# Fitting a nanobody to a Bacillus DUF2513 protein

Let's begin with an aspartate. It sits on a helix of our target, a DUF2513 domain-containing protein from Bacillus, and puts a negative charge right beside an isoleucine and a leucine. Our nanobody has to accommodate both kinds of chemistry. Every structure and outcome here is a computer prediction, untested by experiment.

Here is the target: MELKPEIVRDILLTIEATKPRNKILKLSDLHRFAVSKQYILDDVLYTVEKLVEAEFIKADLDKIEVGQMTYNGHMFLETIKDRNVWEKTKAVVSKVEGVSLSILTDVASSILKSYLIKE

And here is the starting nanobody: QVQLQESGGGLVQAGGSLRLSCAASGTTSRIGSWGWYRQAPGKEREFVAAITRRGIALYADSVKGRFTISRDNAKNTVYLQMNSLKPEDTAVYYCAVSIRRAGTNRADYYWGQGTQVTVSS

Folding the sequences together gives this model.
């Protein structure tokens, strides 16, 4: 299984959008998300597992119940919300096979810093 | 380039059982999930059950505990065991698969022609 950067961003955005309601996303919600975005559900579930391991989100992986974003998850999402940063991040990481979440995070941060320094 | 053939439908009394089969042929190596949907007359097509390549199964609330989805990887076939059937289960049942689109992280859905299930009281 490979981490899919677009799925990482879409999951974090979806969790952020449920923030005002403190909603827990269940397997049925993740399935609905996968269908609506035309993702493979196993890729979505794999991405959730990695986001938990990186401590970007809190979840019960046995029940498949996704809760809140952590501080680190919020900071990463804020970095990749900018479309210029995100598109460049995707372009850089597409040059390698098997992108880890830590690599994705480091590349996004570097691009944001270079973008801000330049202008 | 995937073909799906459903079978196993028919007429059954309430409380009875049926087992639906869906055989996949063609380029099946990129299938990520298998599912069953149904459409009753005058209603929209609705989700029934799905199973992923990793073996995670999920069900609509209306069928949970009565229906079981399973796969036989060697035959590229997915099954729906339907127990304790009710008249409201009457519908055309469609097999569906999601297939990875080359060069993207997206998937396309492919559908079978459907098989009729009729549950009489």
């Amino acid at each position: 299984m490979e981490l899919k950067p677009e799925i990482v961003r879409d999951i974090l955005l979806t969790i952020e959008a449920t923030k005002p309601r403190n909603k827990i996303l269940k397997l049925s919600d993740l399935h609905r998300f996968a269908v609506s975005k035309q993702y493979i559900l196993d890729d979505v579930l794999y991405t959730v597992e990695k986001l938990v391991e990186a401590e970007f989100i809190k979840a019960d992986l046995d029940k498949i119940e996704v809760g809140q974003m952590t501080y680190n998850g919020h900071m990463f999402l804020e970095t990749i919300k900018d479309r210029n940063v995100w598109e460049k991040t995707k372009a850089v990481v597409s040059k390698v096979e098997g992108v880890s979440l830590s690599i994705l995070t480091d590349v996004a941060s570097s691009i944001l810093k270079s973008y801000l320094i330049k202008e | 380039q995937v073909q799906l053939q459903e079978s196993g439908g028919g007429l059954v009394q309430a409380g009875g059982s049926l087992r639906l089969s869906c055989a996949a042929s063609g380029t099946t190596s990129r299938i990520g999930s298998w599912g069953w949907y149904r459409q009753a007359p005058g209603k929209e097509r609705e989700f029934v059950a799905a199973i992923t390549r990793r073996g995670i199964a999920l069900y609509a609330d209306s069928v949970k505990g009565r229906f079981t989805i399973s796969r036989d990887n060697a035959k590229n076939t997915v099954y729906l065991q339907m127990n304790s059937l009710k008249p409201e289960d009457t519908a055309v049942y469609y097999c569906a698969v999601s297939i990875r689109r080359a060069g993207t992280n997206r998937a396309d859905y492919y559908w079978g022609q459907g098989t009729q299930v009729t549950v009489s009281s």

Numbering runs sequentially along each chain, with no antibody scheme. That aspartate is the target's Asp42, and the nanobody's CDR2 loop lies against it. CDR3 follows the target's Lys37 to Ile40 loop, while framework Phe47 meets the target's His31. Each trial changes the nanobody and is compared with the best design so far, initially this one.

## 1. N105Y

N105Y, in CDR3, ranks lower. Asn105 touches the target's Lys4, and the larger tyrosine also reaches Pro5 and Glu6. Meanwhile, CDR2 loses contacts with the target's Asp42, Leu45 and His31, which may outweigh that gain.

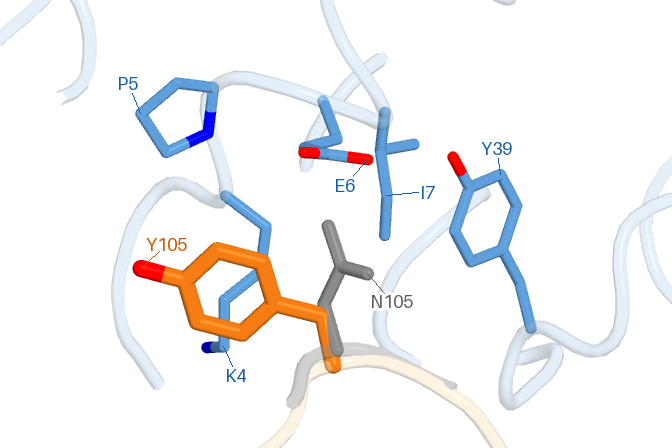
N105Y beside the target's Lys4, Pro5 and Glu6, with the old side chain gray, the new one orange and target residues blue. These views use one predicted model apiece and draw its polar contacts as dashes; the discussion ignores those that don't recur across predictions.

## 2. A107R

A107R, also in CDR3, is expected to reduce affinity sharply. Ala107 makes a backbone-to-backbone hydrogen bond with the target's Gln38 and rests against Ile40. With arginine, no reliable binding arrangement emerges. A long, charged side chain probably cannot fit where the backbones come so close.

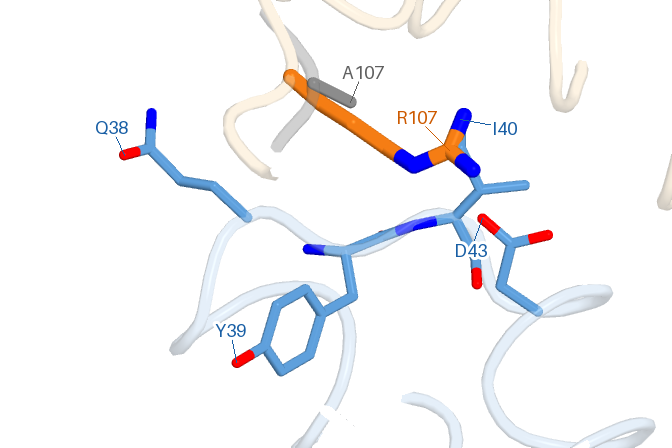
A107R laid onto the earlier design's pose, near the target's Gln38, Tyr39, Ile40 and Asp43.

## 3. G32S

G32S, in CDR1, leaves the ranking essentially unchanged. Serine, like glycine, only grazes the target's Ile40 and Asp42, so it seems too short to add much. We keep the starting design.

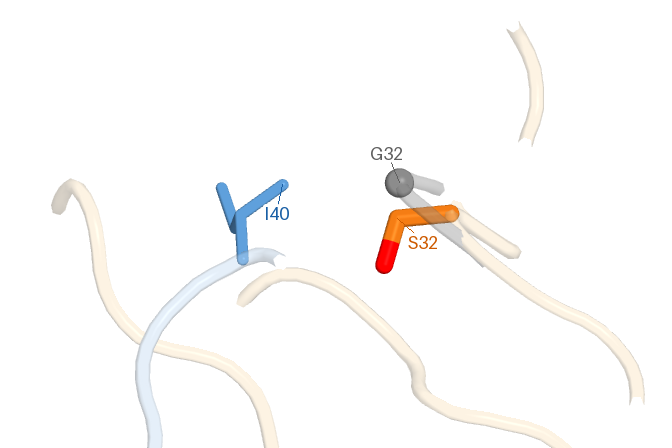
G32S beside the target's Ile40.

## 4. R101Y/R106Q/Y109P

The CDR3 swaps R101Y/R106Q/Y109P rank far lower. Originally, Arg106 hydrogen-bonds to the backbone of the target's Lys37 and lies along Gln38 and Tyr39, while Arg101 and Tyr109 brush the target's Gln38 and Val35, respectively. The variant cannot be placed with confidence. Proline may distort the loop, but we can't single out any swap.

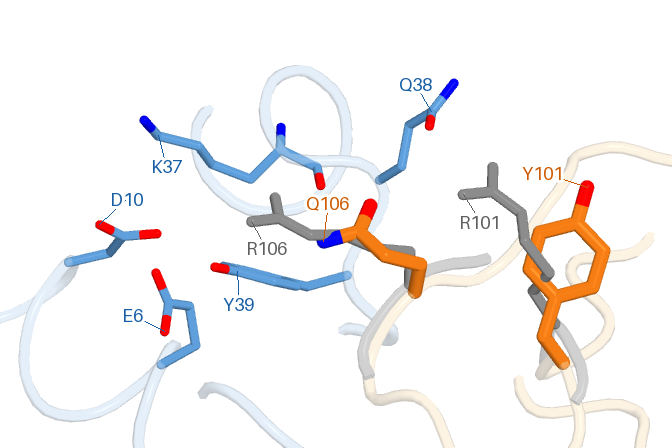
R106Q and R101Y near the target's Lys37, Gln38 and Tyr39.

## 5. L58K/N105Y/R106W

With L58K/N105Y/R106W, we expect a large reduction in affinity, and the modelled placement is again uncertain. In CDR2, a charged lysine replaces the leucine that touches the target's Leu27 and His31. CDR3 receives adjacent bulky rings where it meets the target's Lys4 and Tyr39. Either the charge or the crowding could be responsible.

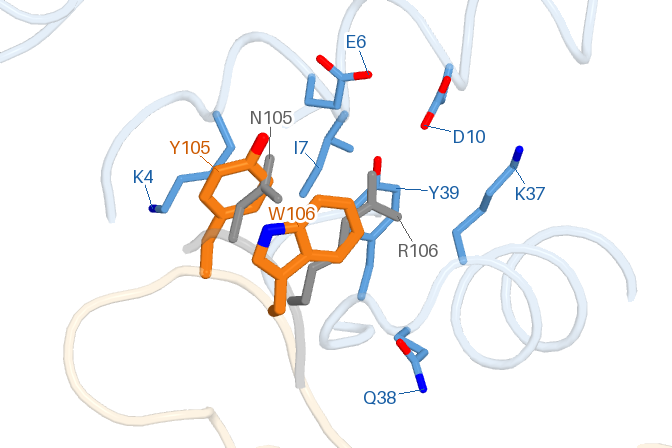
N105Y and R106W near the target's Lys4, Ile7, Gln38 and Tyr39.

## 6. R53Y/R54V/L58I

R53Y/R54V/L58I, all in CDR2, ranks about level. Valine gives up Arg54's salt bridge to the target's Glu49 and its contact with Met1, while Ile58 keeps the target's Leu27 but loses His31. Notice that positions 53 and 54 still hydrogen-bond to the target's Asp42 through their backbones, which may explain the tolerance. These swaps are not kept.

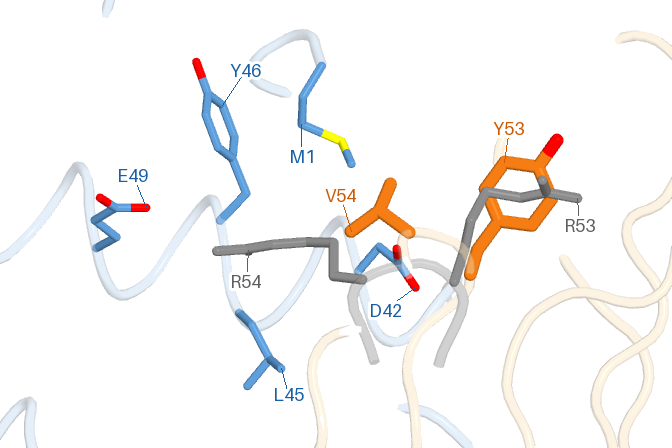
R54V and R53Y near the target's Met1, Asp42 and Glu49.

## 7. I56V

I56V, in CDR2, is expected to reduce affinity. Ile56 lies against the target's Leu27 and Leu45, and valine, one carbon smaller, holds neither. Arg53's backbone bond to the target's Asp42 also disappears. Lost hydrophobic contact plausibly contributes when nothing makes up for it.

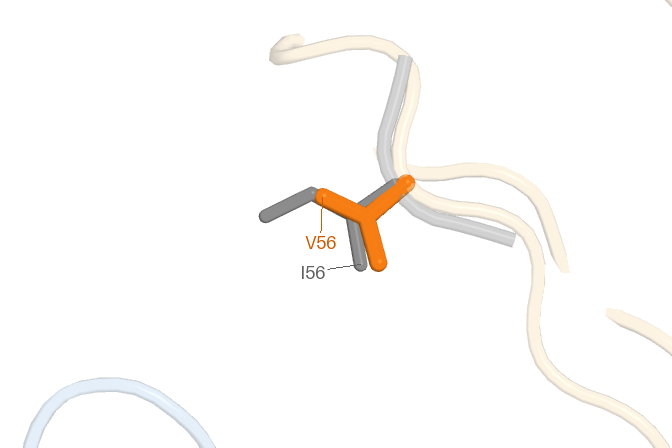
I56V with the old binder laid onto the new pose and no target residue close enough to draw.

## 8. R100F

For R100F, in CDR3, the ranking hardly moves. Both side chains touch the target's Ile40. Phenylalanine gives up a salt bridge to the target's Asp43 but also removes a positive charge near its Lys4, and the nanobody shifts. The effects may cancel, and we keep arginine.

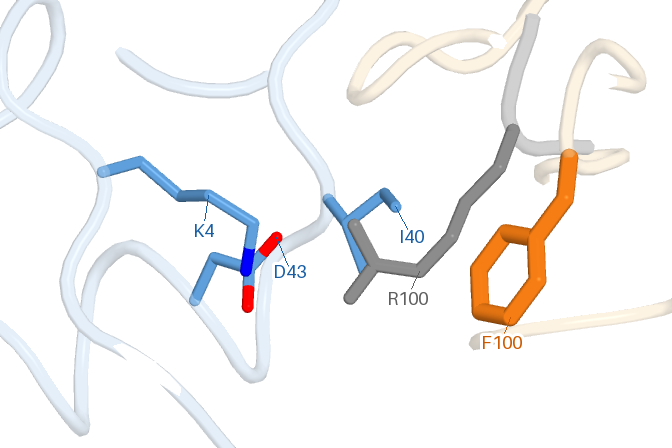
R100F among the target's Lys4, Ile40 and Asp43.

## 9. I56G/S98A/Y109H

I56G/S98A/Y109H is expected to leave affinity about the same. Glycine removes Ile56's hydrophobic contacts in CDR2, and in CDR3, Ala98 skims the target's Ile40 just as serine does. His109 settles against the target's Val35 and hydrogen-bonds to the backbone of Tyr39. That might offset the loss at 56, though nothing isolates it. The starting design stays.

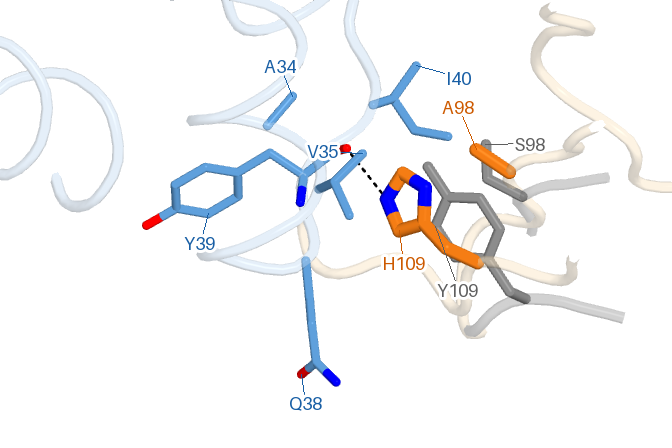
Y109H and S98A near the target's Val35, Tyr39 and Ile40.

## 10. I56Y

I56Y ranks alongside the best design so far and is not adopted. This CDR2 side chain keeps the target's Leu45 and exchanges Leu27 for Ile64. Unlike valine, tyrosine still reaches the hydrophobic patch, so the trade looks even.

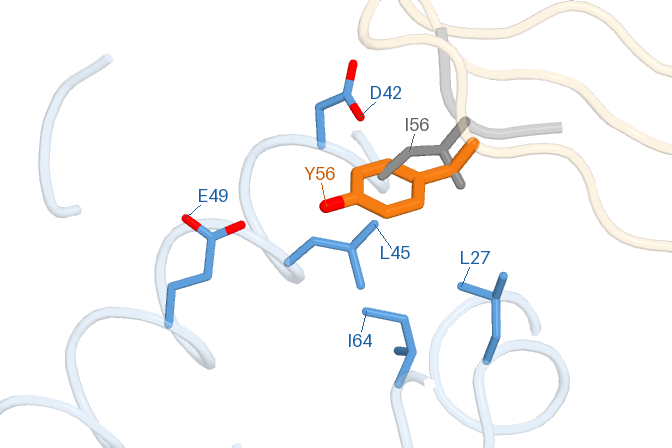
I56Y near the target's Leu27, Leu45 and Ile64.

## 11. N105Q

N105Q makes little difference to predicted affinity. The longer CDR3 amide keeps the target's Lys4, reaches Glu6 and hydrogen-bonds to its backbone. Such a bond may merely replace one with water, and we leave the swap behind.

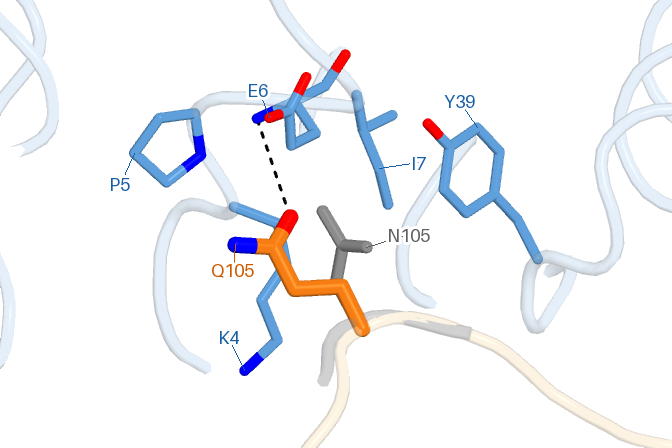
N105Q beside the target's Lys4 and Glu6.

## 12. G32E

G32E is expected to enhance affinity, and it becomes the best design so far. From CDR1, glutamate makes real contact with the target's Ile40, which glycine and serine only graze. Its reach may be what helps, since its charge sits unfavorably near the target's Asp42. Elsewhere, Leu58 gains the target's Leu41 and Arg100 loses its salt bridge. Framework Tyr37 hydrogen-bonds to the target's His31, but it also does so in several variants that rank no higher.

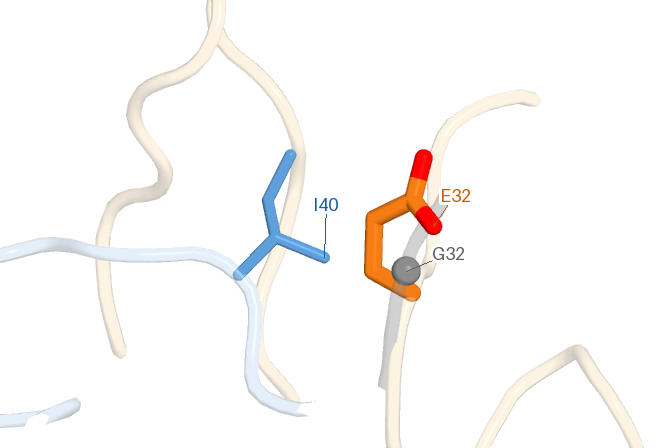
G32E beside the target's Ile40.

## 13. A102P

A102P ranks much the same as the G32E design. Neither alanine nor proline at this CDR3 position makes lasting contact with the target. Stiffening the loop here seems to offer nothing, so alanine stays.

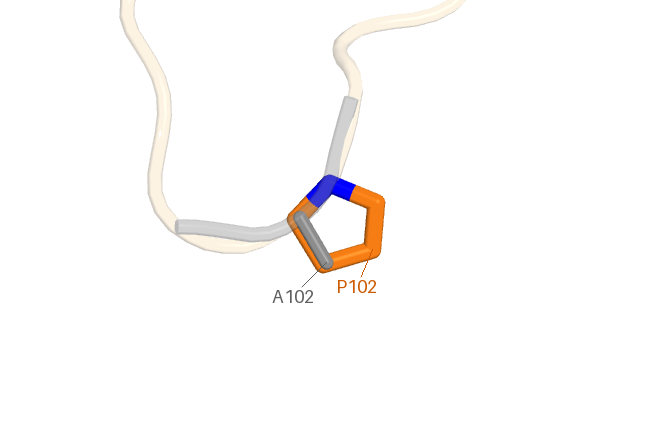
A102P, with no target residue close enough to draw.

## 14. L58Y/R106Y/A107G

L58Y/R106Y/A107G ranks lower. In CDR2, Tyr58 keeps the target's Leu27 and Leu45 but trades Leu41 for Ile64, and nearby Thr52 loses its hydrogen bond to the target's Asp42. In CDR3, Tyr106 drops arginine's bond to the target's Lys37, while Gly107 preserves the backbone pairing with Gln38. A looser hold around the target's Leu41 and Asp42 is one possible cause.

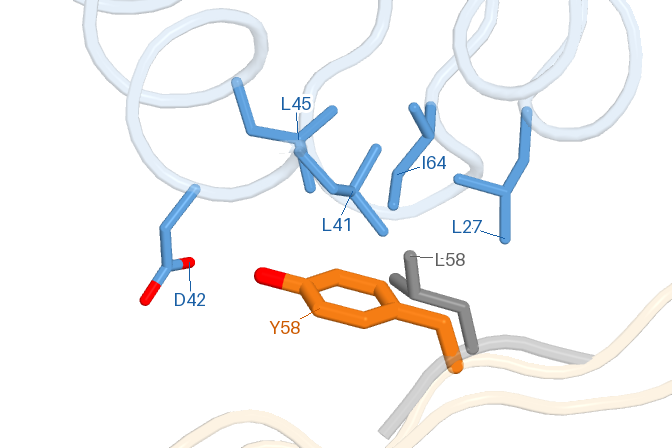
L58Y among the target's Leu27, Leu41, Leu45 and Ile64.

## 15. T52I/R54Y/R100Q

We expect T52I/R54Y/R100Q to reduce affinity. In CDR2, isoleucine lacks the hydroxyl with which Thr52 bonds to the target's Asp42. Tyr54 comes away altogether, losing Arg54's backbone bond to that aspartate and its contact with the target's Met1. Gln100, in CDR3, still touches the target's Ile40. Leaving Asp42 short of partners is the likeliest explanation, although the swaps come together.

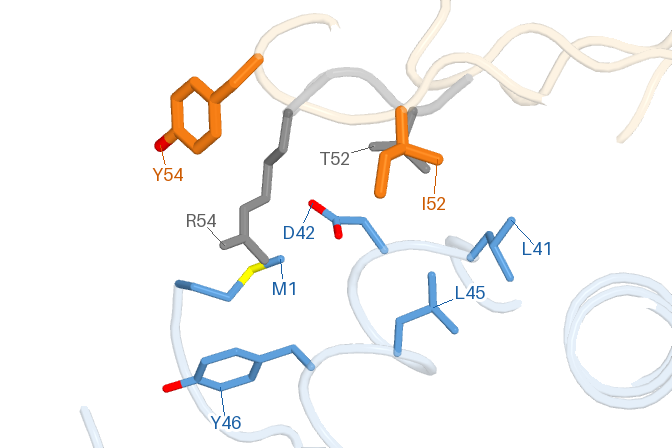
T52I and R54Y near the target's Met1, Leu41 and Asp42.

## 16. S29Q/N105Y/R106L

S29Q/N105Y/R106L ranks higher, and all three swaps join G32E in the best design so far. Position 29, in CDR1, stays clear of the target. In CDR3, Tyr105 extends from the target's Lys4 to Ile7 and Tyr39, while Leu106 keeps Tyr39 and gives up Lys37 and Gln38. The nanobody's Ala107, Tyr109 and Trp111 gain the target's Ile40, Ala34 and Val35, respectively.

Remember that N105Y alone ranks lower in the starting design. Perhaps a compact neighbor lets the ring settle on this hydrophobic surface, but Glu32 and Gln29 are also present now, so the credit belongs to the combination.

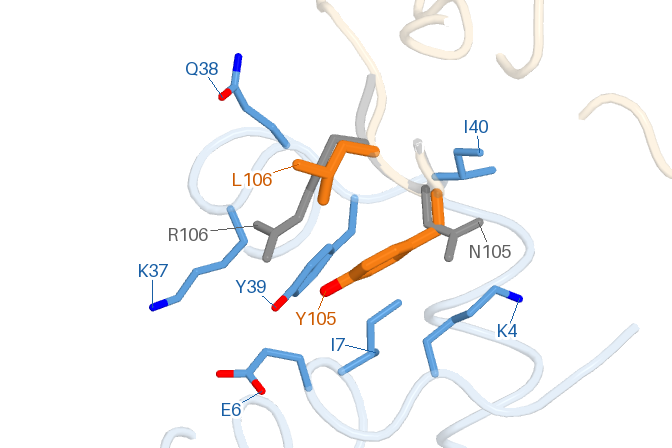
N105Y and R106L near the target's Lys4, Ile7 and Tyr39.

## 17. A50G

A50G, in CDR2, is expected to reduce affinity. Ala50 lightly touches the target's His31 and Leu41, and glycine reaches neither. The nanobody's Phe47, Tyr109 and Trp111 lose contacts too. That methyl group may fill a small space or steady the backbone.

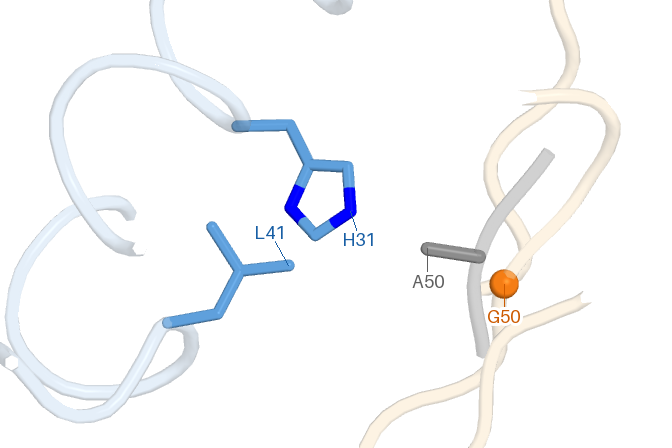
A50G near the target's His31 and Leu41.

## 18. R53I

R53I brings no appreciable change in rank. Both residues at this CDR2 position make only glancing contact with the target's Asp42, suggesting that the positive charge contributes little. We retain arginine.

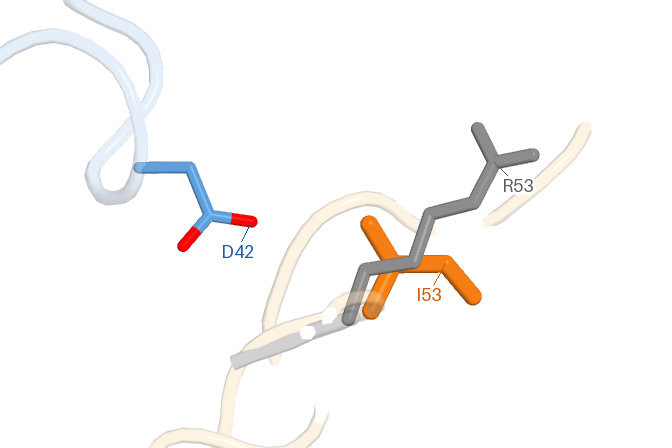
R53I near the target's Asp42.

## 19. A107N

A107N, in CDR3, ranks lower. Asparagine keeps alanine's contacts with the target's Gln38 and Ile40 and adds hydrogen bonds to Gln38 and the Tyr39 backbone. However, the nanobody shifts, and its framework residues Tyr37 and Phe47 lose the target's His31 and Ser28, respectively. As with arginine, extra bulk here seems to disturb the overall fit.

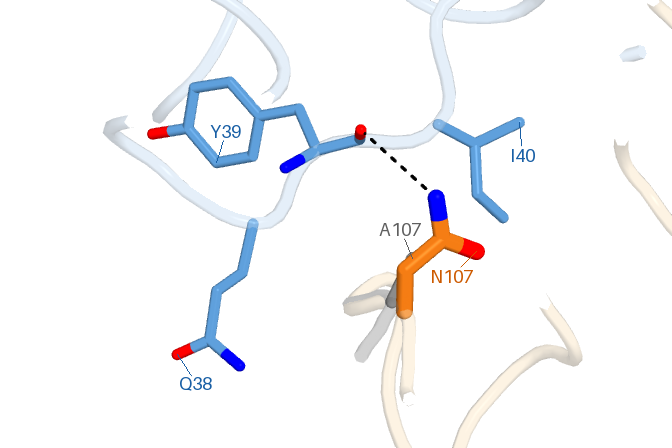
A107N beside the target's Gln38, Tyr39 and Ile40.

## What this target wants

The overall best comes from trial 16 and carries S29Q/G32E/N105Y/R106L. It ranks far higher than the start, and its interface is predicted with confidence.

Here is its sequence: QVQLQESGGGLVQAGGSLRLSCAASGTTQRIESWGWYRQAPGKEREFVAAITRRGIALYADSVKGRFTISRDNAKNTVYLQMNSLKPEDTAVYYCAVSIRRAGTYLADYYWGQGTQVTVSS

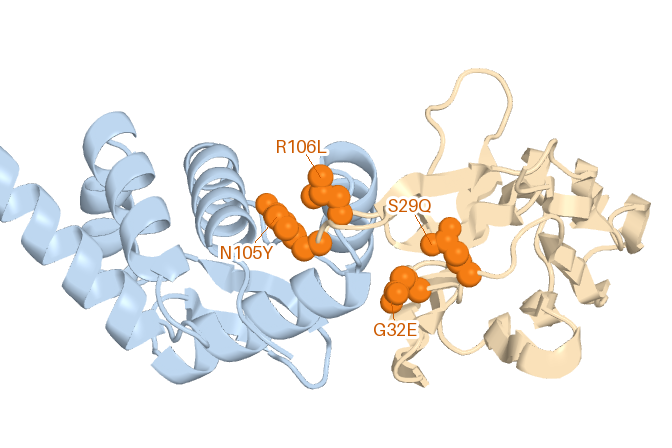
The whole final complex, with the target pale blue, the nanobody pale orange and the side chains that differ from the start as orange spheres.

Around the target's Asp42, the predictions favor hydrogen-bond donors, supplied here by the nanobody's Thr52 hydroxyl and the backbone at 54. The side chain at 53 is much freer. Beside them, hydrophobic residues at 56 and 58 cover the target's Leu27, Leu41 and Leu45, with Ala50 preferred over glycine. Framework Tyr37 and Phe47 supply aromatic contact with the target's His31.

Along the target's Gln38 to Ile40 loop, the predictions favor a small alanine at 107, paired backbone to backbone, and a glutamate at 32 long enough to reach Ile40. Tyr105 with Leu106 suits the target's Lys4, Ile7 and Tyr39, at least in this combination, while Tyr109 and Trp111 cover its Val35.

They argue against enlarging 107, trimming 50 or 56 without compensation, and stripping the target's Asp42 of its partners. And an added hydrogen bond is no guarantee of a higher rank, so always check what happens across the rest of the interface.